Mutating a nanobody against a Caulobacter MutT/nudix family protein

The target was a MutT/nudix family protein from Caulobacter.

Target sequence: MTEEAQRPRVGCGAAILDAQGRLLLVKRVKAPEADHWGVPGGKLDWGEAARTCAEREIHEELGVRITAGRVLAVTDMVADDYHWVAITYAVESFEGEPLIQEAHALHEWGWFALDALPSPLTAATRDAVAALGAMLPLP

Starting nanobody sequence: EVQLVESGGGLVQPGRSLTLSCAASGSINIIDVMGWYRQAPGKQRELVAAIIVAKQTLADSVKGRFTISRDNAKNSIYLQMNSLRPEDTALYYCARRDFFNVDYAYWGQGTQVTVSS

This is the structural model for those sequences.
Amino acid sequence: MTEEAQRPRVGCGAAILDAQGRLLLVKRVKAPEADHWGVPGGKLDWGEAARTCAEREIHEELGVRITAGRVLAVTDMVADDYHWVAITYAVESFEGEPLIQEAHALHEWGWFALDALPSPLTAATRDAVAALGAMLPLP
Amino acid sequence: EVQLVESGGGLVQPGRSLTLSCAASGSINIIDVMGWYRQAPGKQRELVAAIIVAKQTLADSVKGRFTISRDNAKNSIYLQMNSLRPEDTALYYCARRDFFNVDYAYWGQGTQVTVSS
Repeated sequence: MTEEAQRPRVGCGAAILDAQGRLLLVKRVKAPEADHWGVPGGKLDWGEAARTCAEREIHEELGVRITAGRVLAVTDMVADDYHWVAITYAVESFEGEPLIQEAHALHEWGWFALDALPSPLTAATRDAVAALGAMLPLP
Repeated sequence: EVQLVESGGGLVQPGRSLTLSCAASGSINIIDVMGWYRQAPGKQRELVAAIIVAKQTLADSVKGRFTISRDNAKNSIYLQMNSLRPEDTALYYCARRDFFNVDYAYWGQGTQVTVSS
């Protein structure tokens, strides 16, 4: 059981932007990174595709239906007592108004301008924000 | 098909200002890269300014003089050109790079800016 208990876990989330370019963030309840602001998402289930996980978790948490696009970032979150790989998708579109549907999983949510993000951010969210700003113009 | 239409070019004296506008015929995804390019006669097309979400990128030759901005409600981007110089004379193009299909690019027809005494 000891070596099986030390297996990497996969998180799947998405960077959702509104029409004003604000990022949807949730304040996390659970470790790792409790009380950090991060993109919505959750743990990958056995037999589940990562894209489906992101879409399912966000709908379960906030009632929002996203169409996930390409991978925006893959983040390694490694410490003595946890090992996570977080996959963050860019979002092509979404439907619905956010409403907390899983109070045990998140404290609160908000739309934040990219130049006025809350602190502290999850590592996956820092990576996703960096990736949003890194796309190069046409040659 | 979304089309890009530039406007605001013209003949101006050195040291003056112009504002270029680029309007899209339909909705543009907020995450797409929008930009201004210019081409002077006998020169290669060069990037002038780009914007993705709220982040701006400016060519070194125009930093401090030009500003790019975006009005999402109007599906439009703008290039504010201050302290114009004869070397800024060029045909200015609006362009859009699709974030989700990075090989897809959309170009306007261009608007002429001429800086001369």

All structures and binding effects described here were predicted by computation, and none was measured.

1. The first mutant carried Phe100→Arg in CDR3 (residues are numbered sequentially along each chain). In the starting design, the first incumbent, Phe100 lay against target Gly69, Arg70, Ala90, Val91 and Glu92. Predicted affinity was reduced, and the mutation was dropped. The mutant could not be placed on the target with confidence. A flexible, charged side chain was probably a poor substitute for the flat ring, especially near the target's own Arg70.

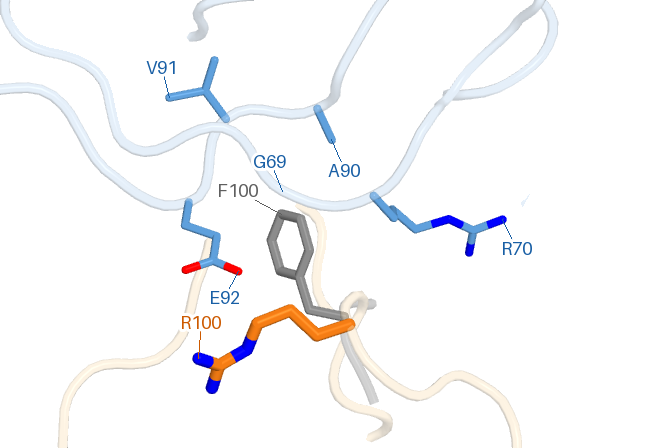
Phe100→Arg, with the old side chain in gray, the new one in orange, and target Gly69, Arg70, Ala90, Val91 and Glu92 in blue. In every panel, a dashed line is a polar contact in that particular model; the description keeps to bonds found in a majority of the models.

2. Val33→Tyr enlarged a CDR1 residue that touched target Met135 and Pro137. The prediction was that this probably made no difference to binding, so valine stayed. Tyrosine kept both contacts and reached target Leu138, but binder Ala50 lost target Pro137, and binder Lys55 lost its hydrogen bond to the backbone of target Gly133. The gain and the losses may have cancelled out.

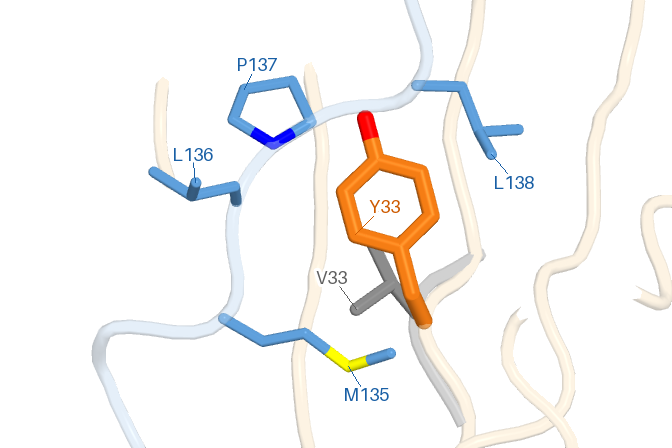
Val33→Tyr beside target Met135, Leu136, Pro137 and Leu138.

3. Val102→Trp put a large aromatic group at a CDR3 position with no consistent target contact. The model indicated a weaker interface, and the incumbent stood. No reliable complex emerged, so contacts could not explain the loss. The bulky ring may have disturbed the loop that presented binder Phe99 and Phe100.

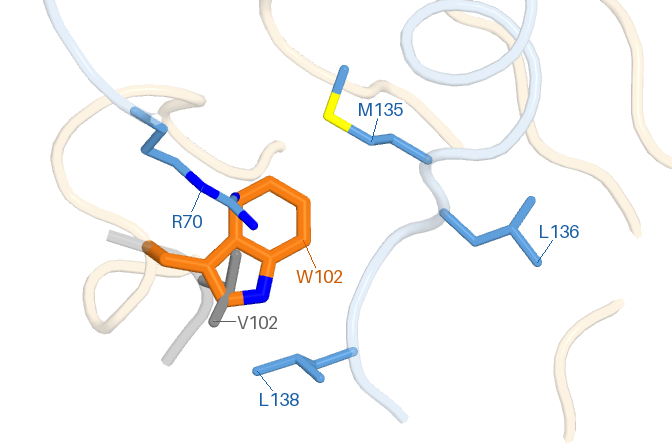
Val102→Trp with target Arg70, Met135, Leu136 and Leu138.

4. Phe99→Trp altered a CDR3 residue that rested against target Arg70, Ala90 and Met135 and hydrogen-bonded to Arg70 through its own backbone. The computed change in binding was a decrease, and phenylalanine was retained. The mutant's binding geometry was uncertain. Tryptophan preserved aromatic character, but its double ring was perhaps too large for the space.

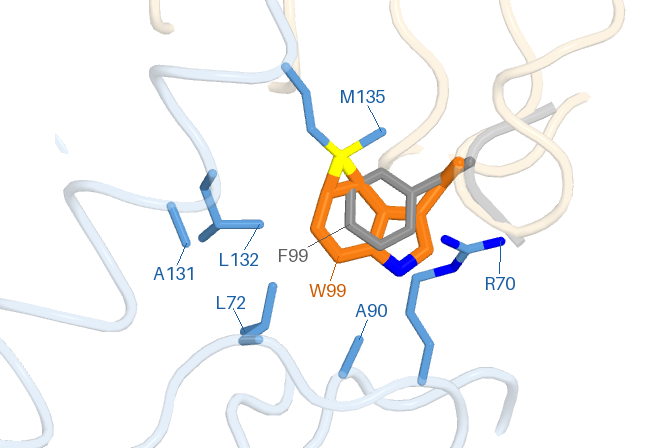
Phe99→Trp among target residues including Arg70, Leu72, Ala90 and Met135.

5. Ile52→Leu moved the branch point of a CDR2 side chain that contacted target Met135. With this mutation, the binder was expected to grip more loosely than the incumbent, which stayed in place. The model settled on no convincing arrangement of the two proteins. Since these isomers share size and hydrophobicity, shape was the likelier cause.

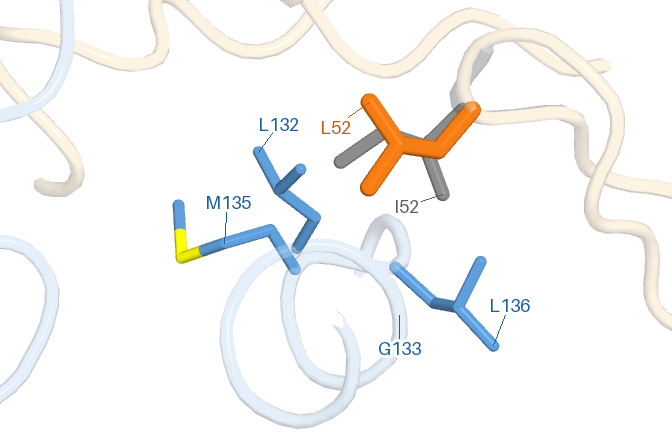
Ile52→Leu near target Leu132, Gly133, Met135 and Leu136.

6. Ile30→Lys introduced a charge in CDR1, where isoleucine leaned on Leu17 in a target strand. Modelled affinity fell, and the mutant was set aside. Its contacts could not be assigned reliably. Lysine's charged tip is costly to remove from water, and a leucine partner would presumably have offered nothing to compensate.

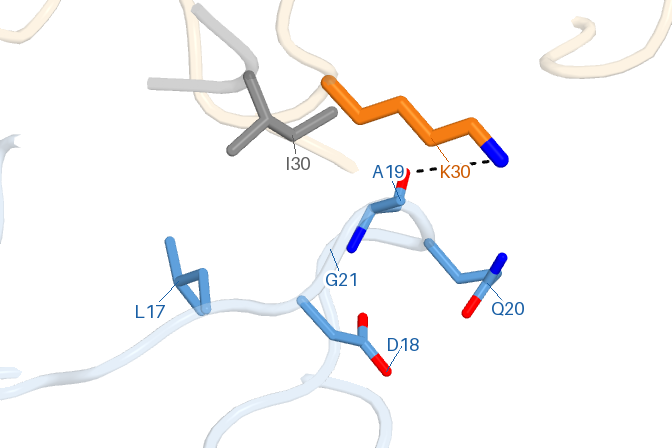
Ile30→Lys alongside the target stretch from Leu17 to Gly21.

7. Ile31→Leu changed the next CDR1 residue, which touched target Leu17 and Leu132. According to the prediction, this probably improved binding, and the mutant became the incumbent. Leu31 kept the contact with Leu17 but no longer held Leu132, so added contacts at this position did not explain the gain. Moving the branch away from the backbone may have let the loop sit more comfortably.

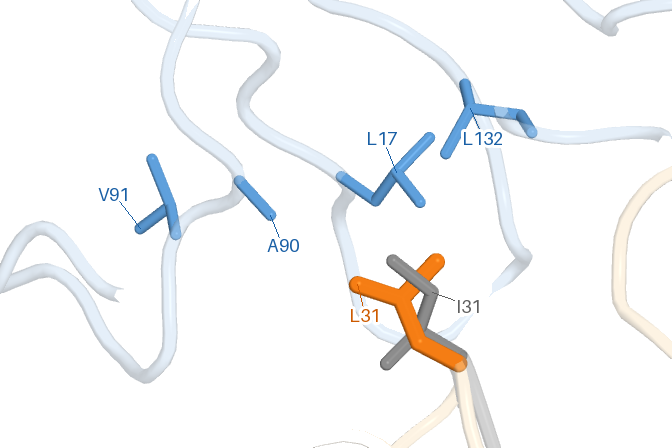
Ile31→Leu with target Leu17, Ala90, Val91 and Leu132.

8. Ile51→Tyr, made with Leu31 in place, replaced a CDR2 residue that only grazed target Met135. The model rated the interface about as strong as before, and the mutation was not carried forward. Tyrosine formed no lasting target contact, which suggested that its ring and hydroxyl had no partner within reach.

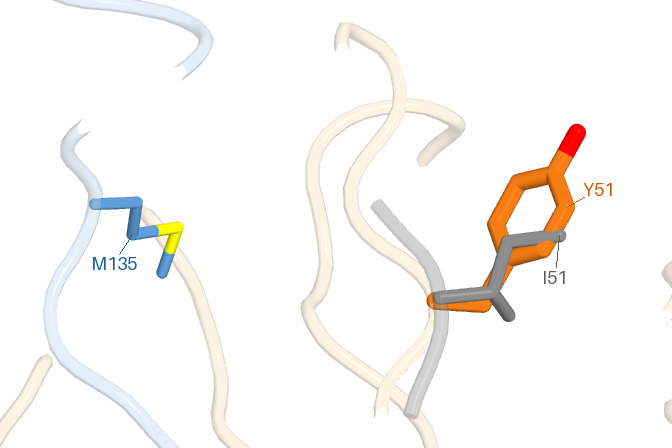
Ile51→Tyr shown with target Met135.

9. Asn29→Phe replaced a CDR1 residue that hydrogen-bonded to the backbone of target Glu92. The predicted change in binding was a large decrease, so asparagine remained. No trustworthy bound structure was obtained. A phenylalanine side chain cannot make that hydrogen bond, and removing a polar anchor while adding bulk was the likely problem.

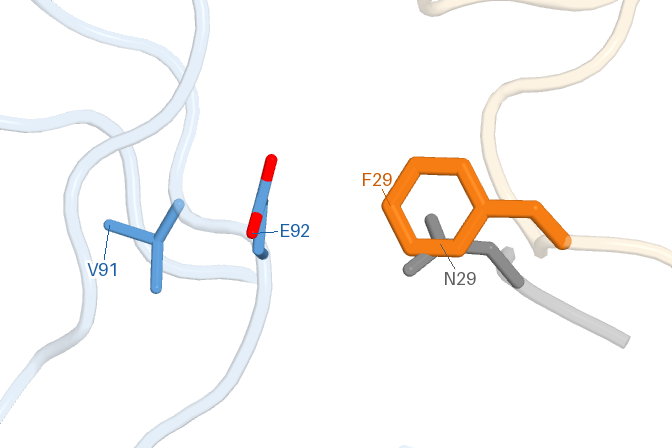
Asn29→Phe next to target Val91 and Glu92.

10. Phe100→Gln substituted a neutral amide for the ring that, in this incumbent, covered target Gly69, Ala90, Val91 and Glu92. The resulting binder was expected to hold the target far more loosely and was discarded. Its position on the target remained unresolved. Because glutamine is uncharged, the result suggested that losing the ring mattered even without any charge repulsion.

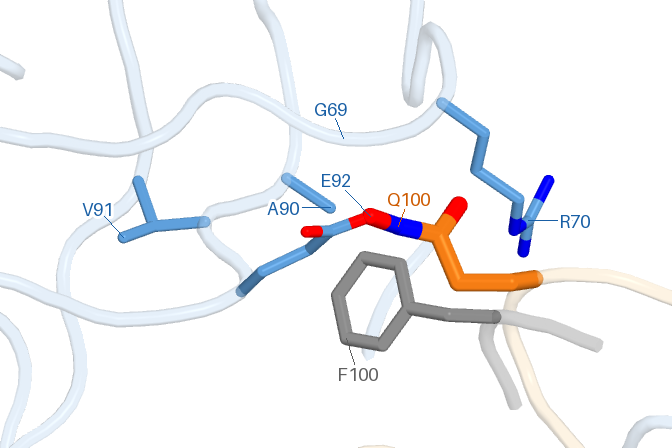
Phe100→Gln with target Gly69, Arg70, Ala90, Val91 and Glu92.

11. Phe100→Met put a flexible hydrophobic chain in place of the same ring over target Gly69, Ala90, Val91 and Glu92. Computed affinity dropped sharply, and Phe100 was kept. Again, no dependable complex was found. Taken with arginine and glutamine, methionine implied that hydrophobicity alone was insufficient and that these target strands suited a broad, rigid aromatic face.

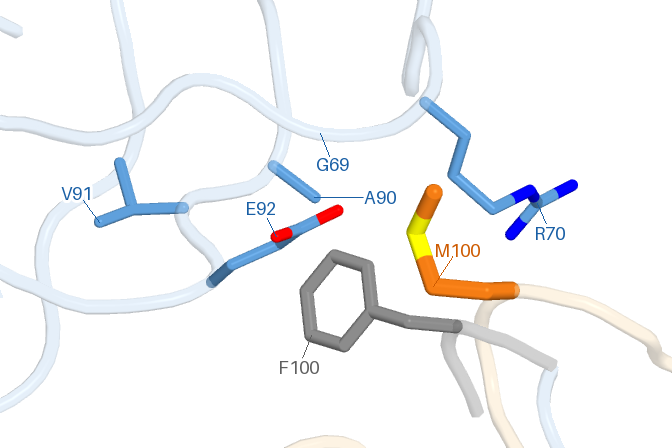
Phe100→Met beside target Gly69, Arg70, Ala90, Val91 and Glu92.

12. Val53→Leu lengthened a CDR2 side chain that sat against target Gly21 and Leu114. By the model's estimate, this probably impaired binding, and the incumbent was unchanged. Leucine traded both partners for target Leu17, while neighboring binder Ile52 lost contact with target Gly133. The longer chain apparently did not fit where valine had, and may have nudged the loop.

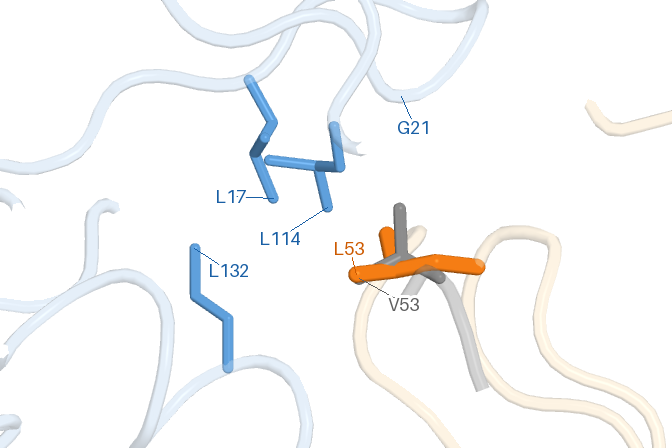
Val53→Leu among target Leu17, Gly21, Leu114 and Leu132.

13. Ile52→Asn brought a polar group to the CDR2 position that now touched target Gly133 and Met135. The model reported a stronger interface, and this mutant, carrying both Leu31 and Asn52, became the incumbent. Asparagine gave up Gly133, kept Met135 and hydrogen-bonded to the backbone of target Leu132, near the end of a helix. Helix ends often expose unpaired backbone groups. Satisfying one plausibly explained the gain, since neither an isoleucine nor a leucine side chain could do so.

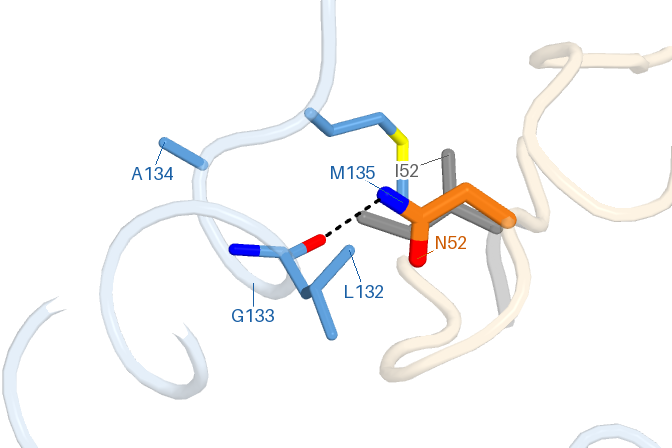
Ile52→Asn near target Leu132, Gly133, Ala134 and Met135.

14. Gly35→Thr added a side chain at a CDR1 position that only brushed target Leu138. The modelled change in binding was a decrease, and glycine stayed. Threonine made marginal contact with target Pro137, and the nanobody shifted. Binder Leu47 picked up target Pro137 and Pro139, and binder Ala50 also reached Pro137. However, binder Asn29 lost its hydrogen bond to target Glu92, and binder Val33 lost target Met135 and Leu138. The added bulk seemed to have exchanged valuable contacts for less useful ones.

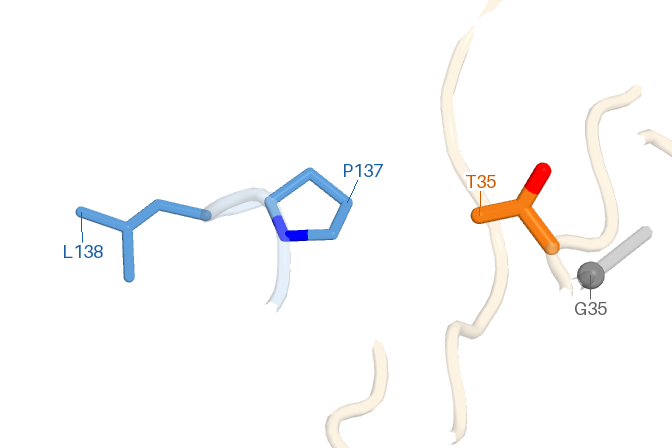
Gly35→Thr with target Pro137 and Leu138.

15. Phe99→Val shrank the CDR3 residue that now contacted target Arg70, Ala90 and Leu136, its backbone still hydrogen-bonded to Arg70. The mutant was predicted to grip much more loosely than the incumbent and was rejected. It yielded no clear binding mode. Valine was probably too short to span those partners, and together with tryptophan it pointed to a site sized for phenylalanine.

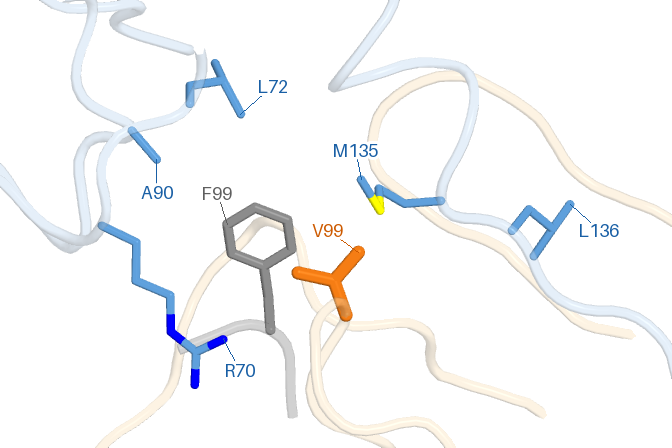
Phe99→Val among target Arg70, Leu72, Ala90, Met135 and Leu136.

16. Leu58→Tyr changed a CDR2 residue that had no persistent contact with the target. Predicted affinity was essentially unchanged, and leucine was retained. Tyrosine found no steady partner either, presumably because the position lay too far from the target.

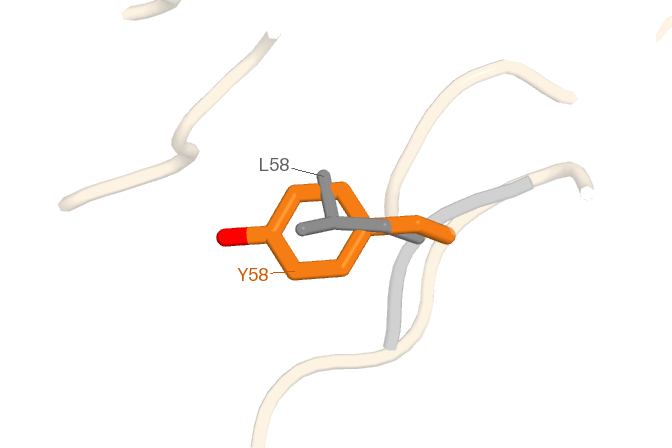
Leu58→Tyr, with no target residue close enough to be drawn.

17. Thr57→Gly removed a CDR2 side chain at a position in only faint contact with target Met135. The calculation suggested that this probably made no difference to binding, and the incumbent was kept. Glycine had no stable target contact, so threonine had likely contributed little.

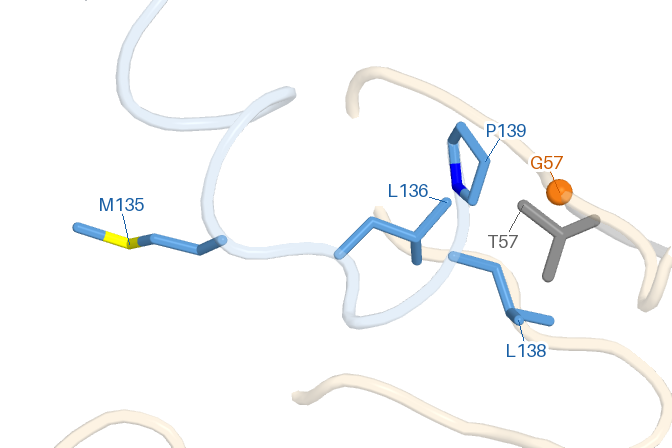
Thr57→Gly with target Met135, Leu136, Leu138 and Pro139.

The best design overall carried Ile31→Leu + Ile52→Asn. It was predicted to bind far better than the starting nanobody, although confidence in its modelled interface was only moderate.

Final nanobody sequence: EVQLVESGGGLVQPGRSLTLSCAASGSINILDVMGWYRQAPGKQRELVAAINVAKQTLADSVKGRFTISRDNAKNSIYLQMNSLRPEDTALYYCARRDFFNVDYAYWGQGTQVTVSS

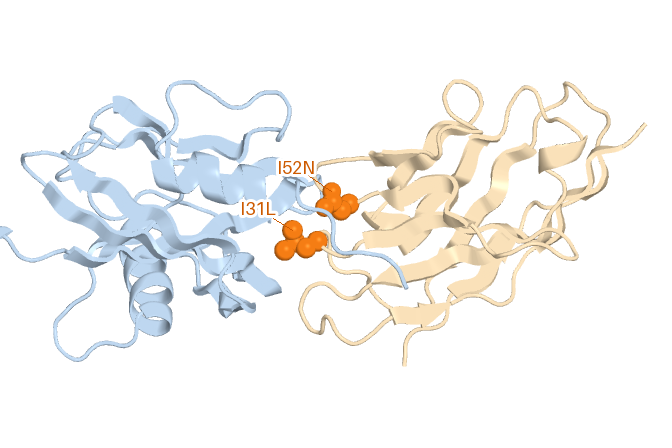
The whole final complex, with the target in pale blue, the binder in pale orange, and the side chains from Ile31→Leu + Ile52→Asn as orange spheres.

The predictions favored a binder that combined closely fitted hydrophobic side chains with hydrogen bonds to the target's backbone. In CDR3, Phe99 and Phe100 covered the target strands around Arg70 and Ala90 and outperformed every replacement tried. Around target Leu17 and Gly21, the preferred binder residues were aliphatic and of particular shapes: Ile30, Leu31 and Val53. Small amides were favored at binder positions 29 and 52, where they reached the backbone of target Glu92 and Leu132, respectively. Binder Tyr37, Ala95, Arg97, Ala105 and Trp107 lined the target's tail from Leu136 to Pro139, but their importance went untested.

The changes to avoid, according to the model, were removing or enlarging the ring at binder position 99, losing it at 100, placing lysine at 30 or leucine at 52, and adding bulk at 29, 35, 53 or 102. Tyrosine at 33, 51 or 58 and glycine at 57 were tolerated without benefit. The predicted gains came from side chains of similar size that offered a different shape or a backbone hydrogen bond.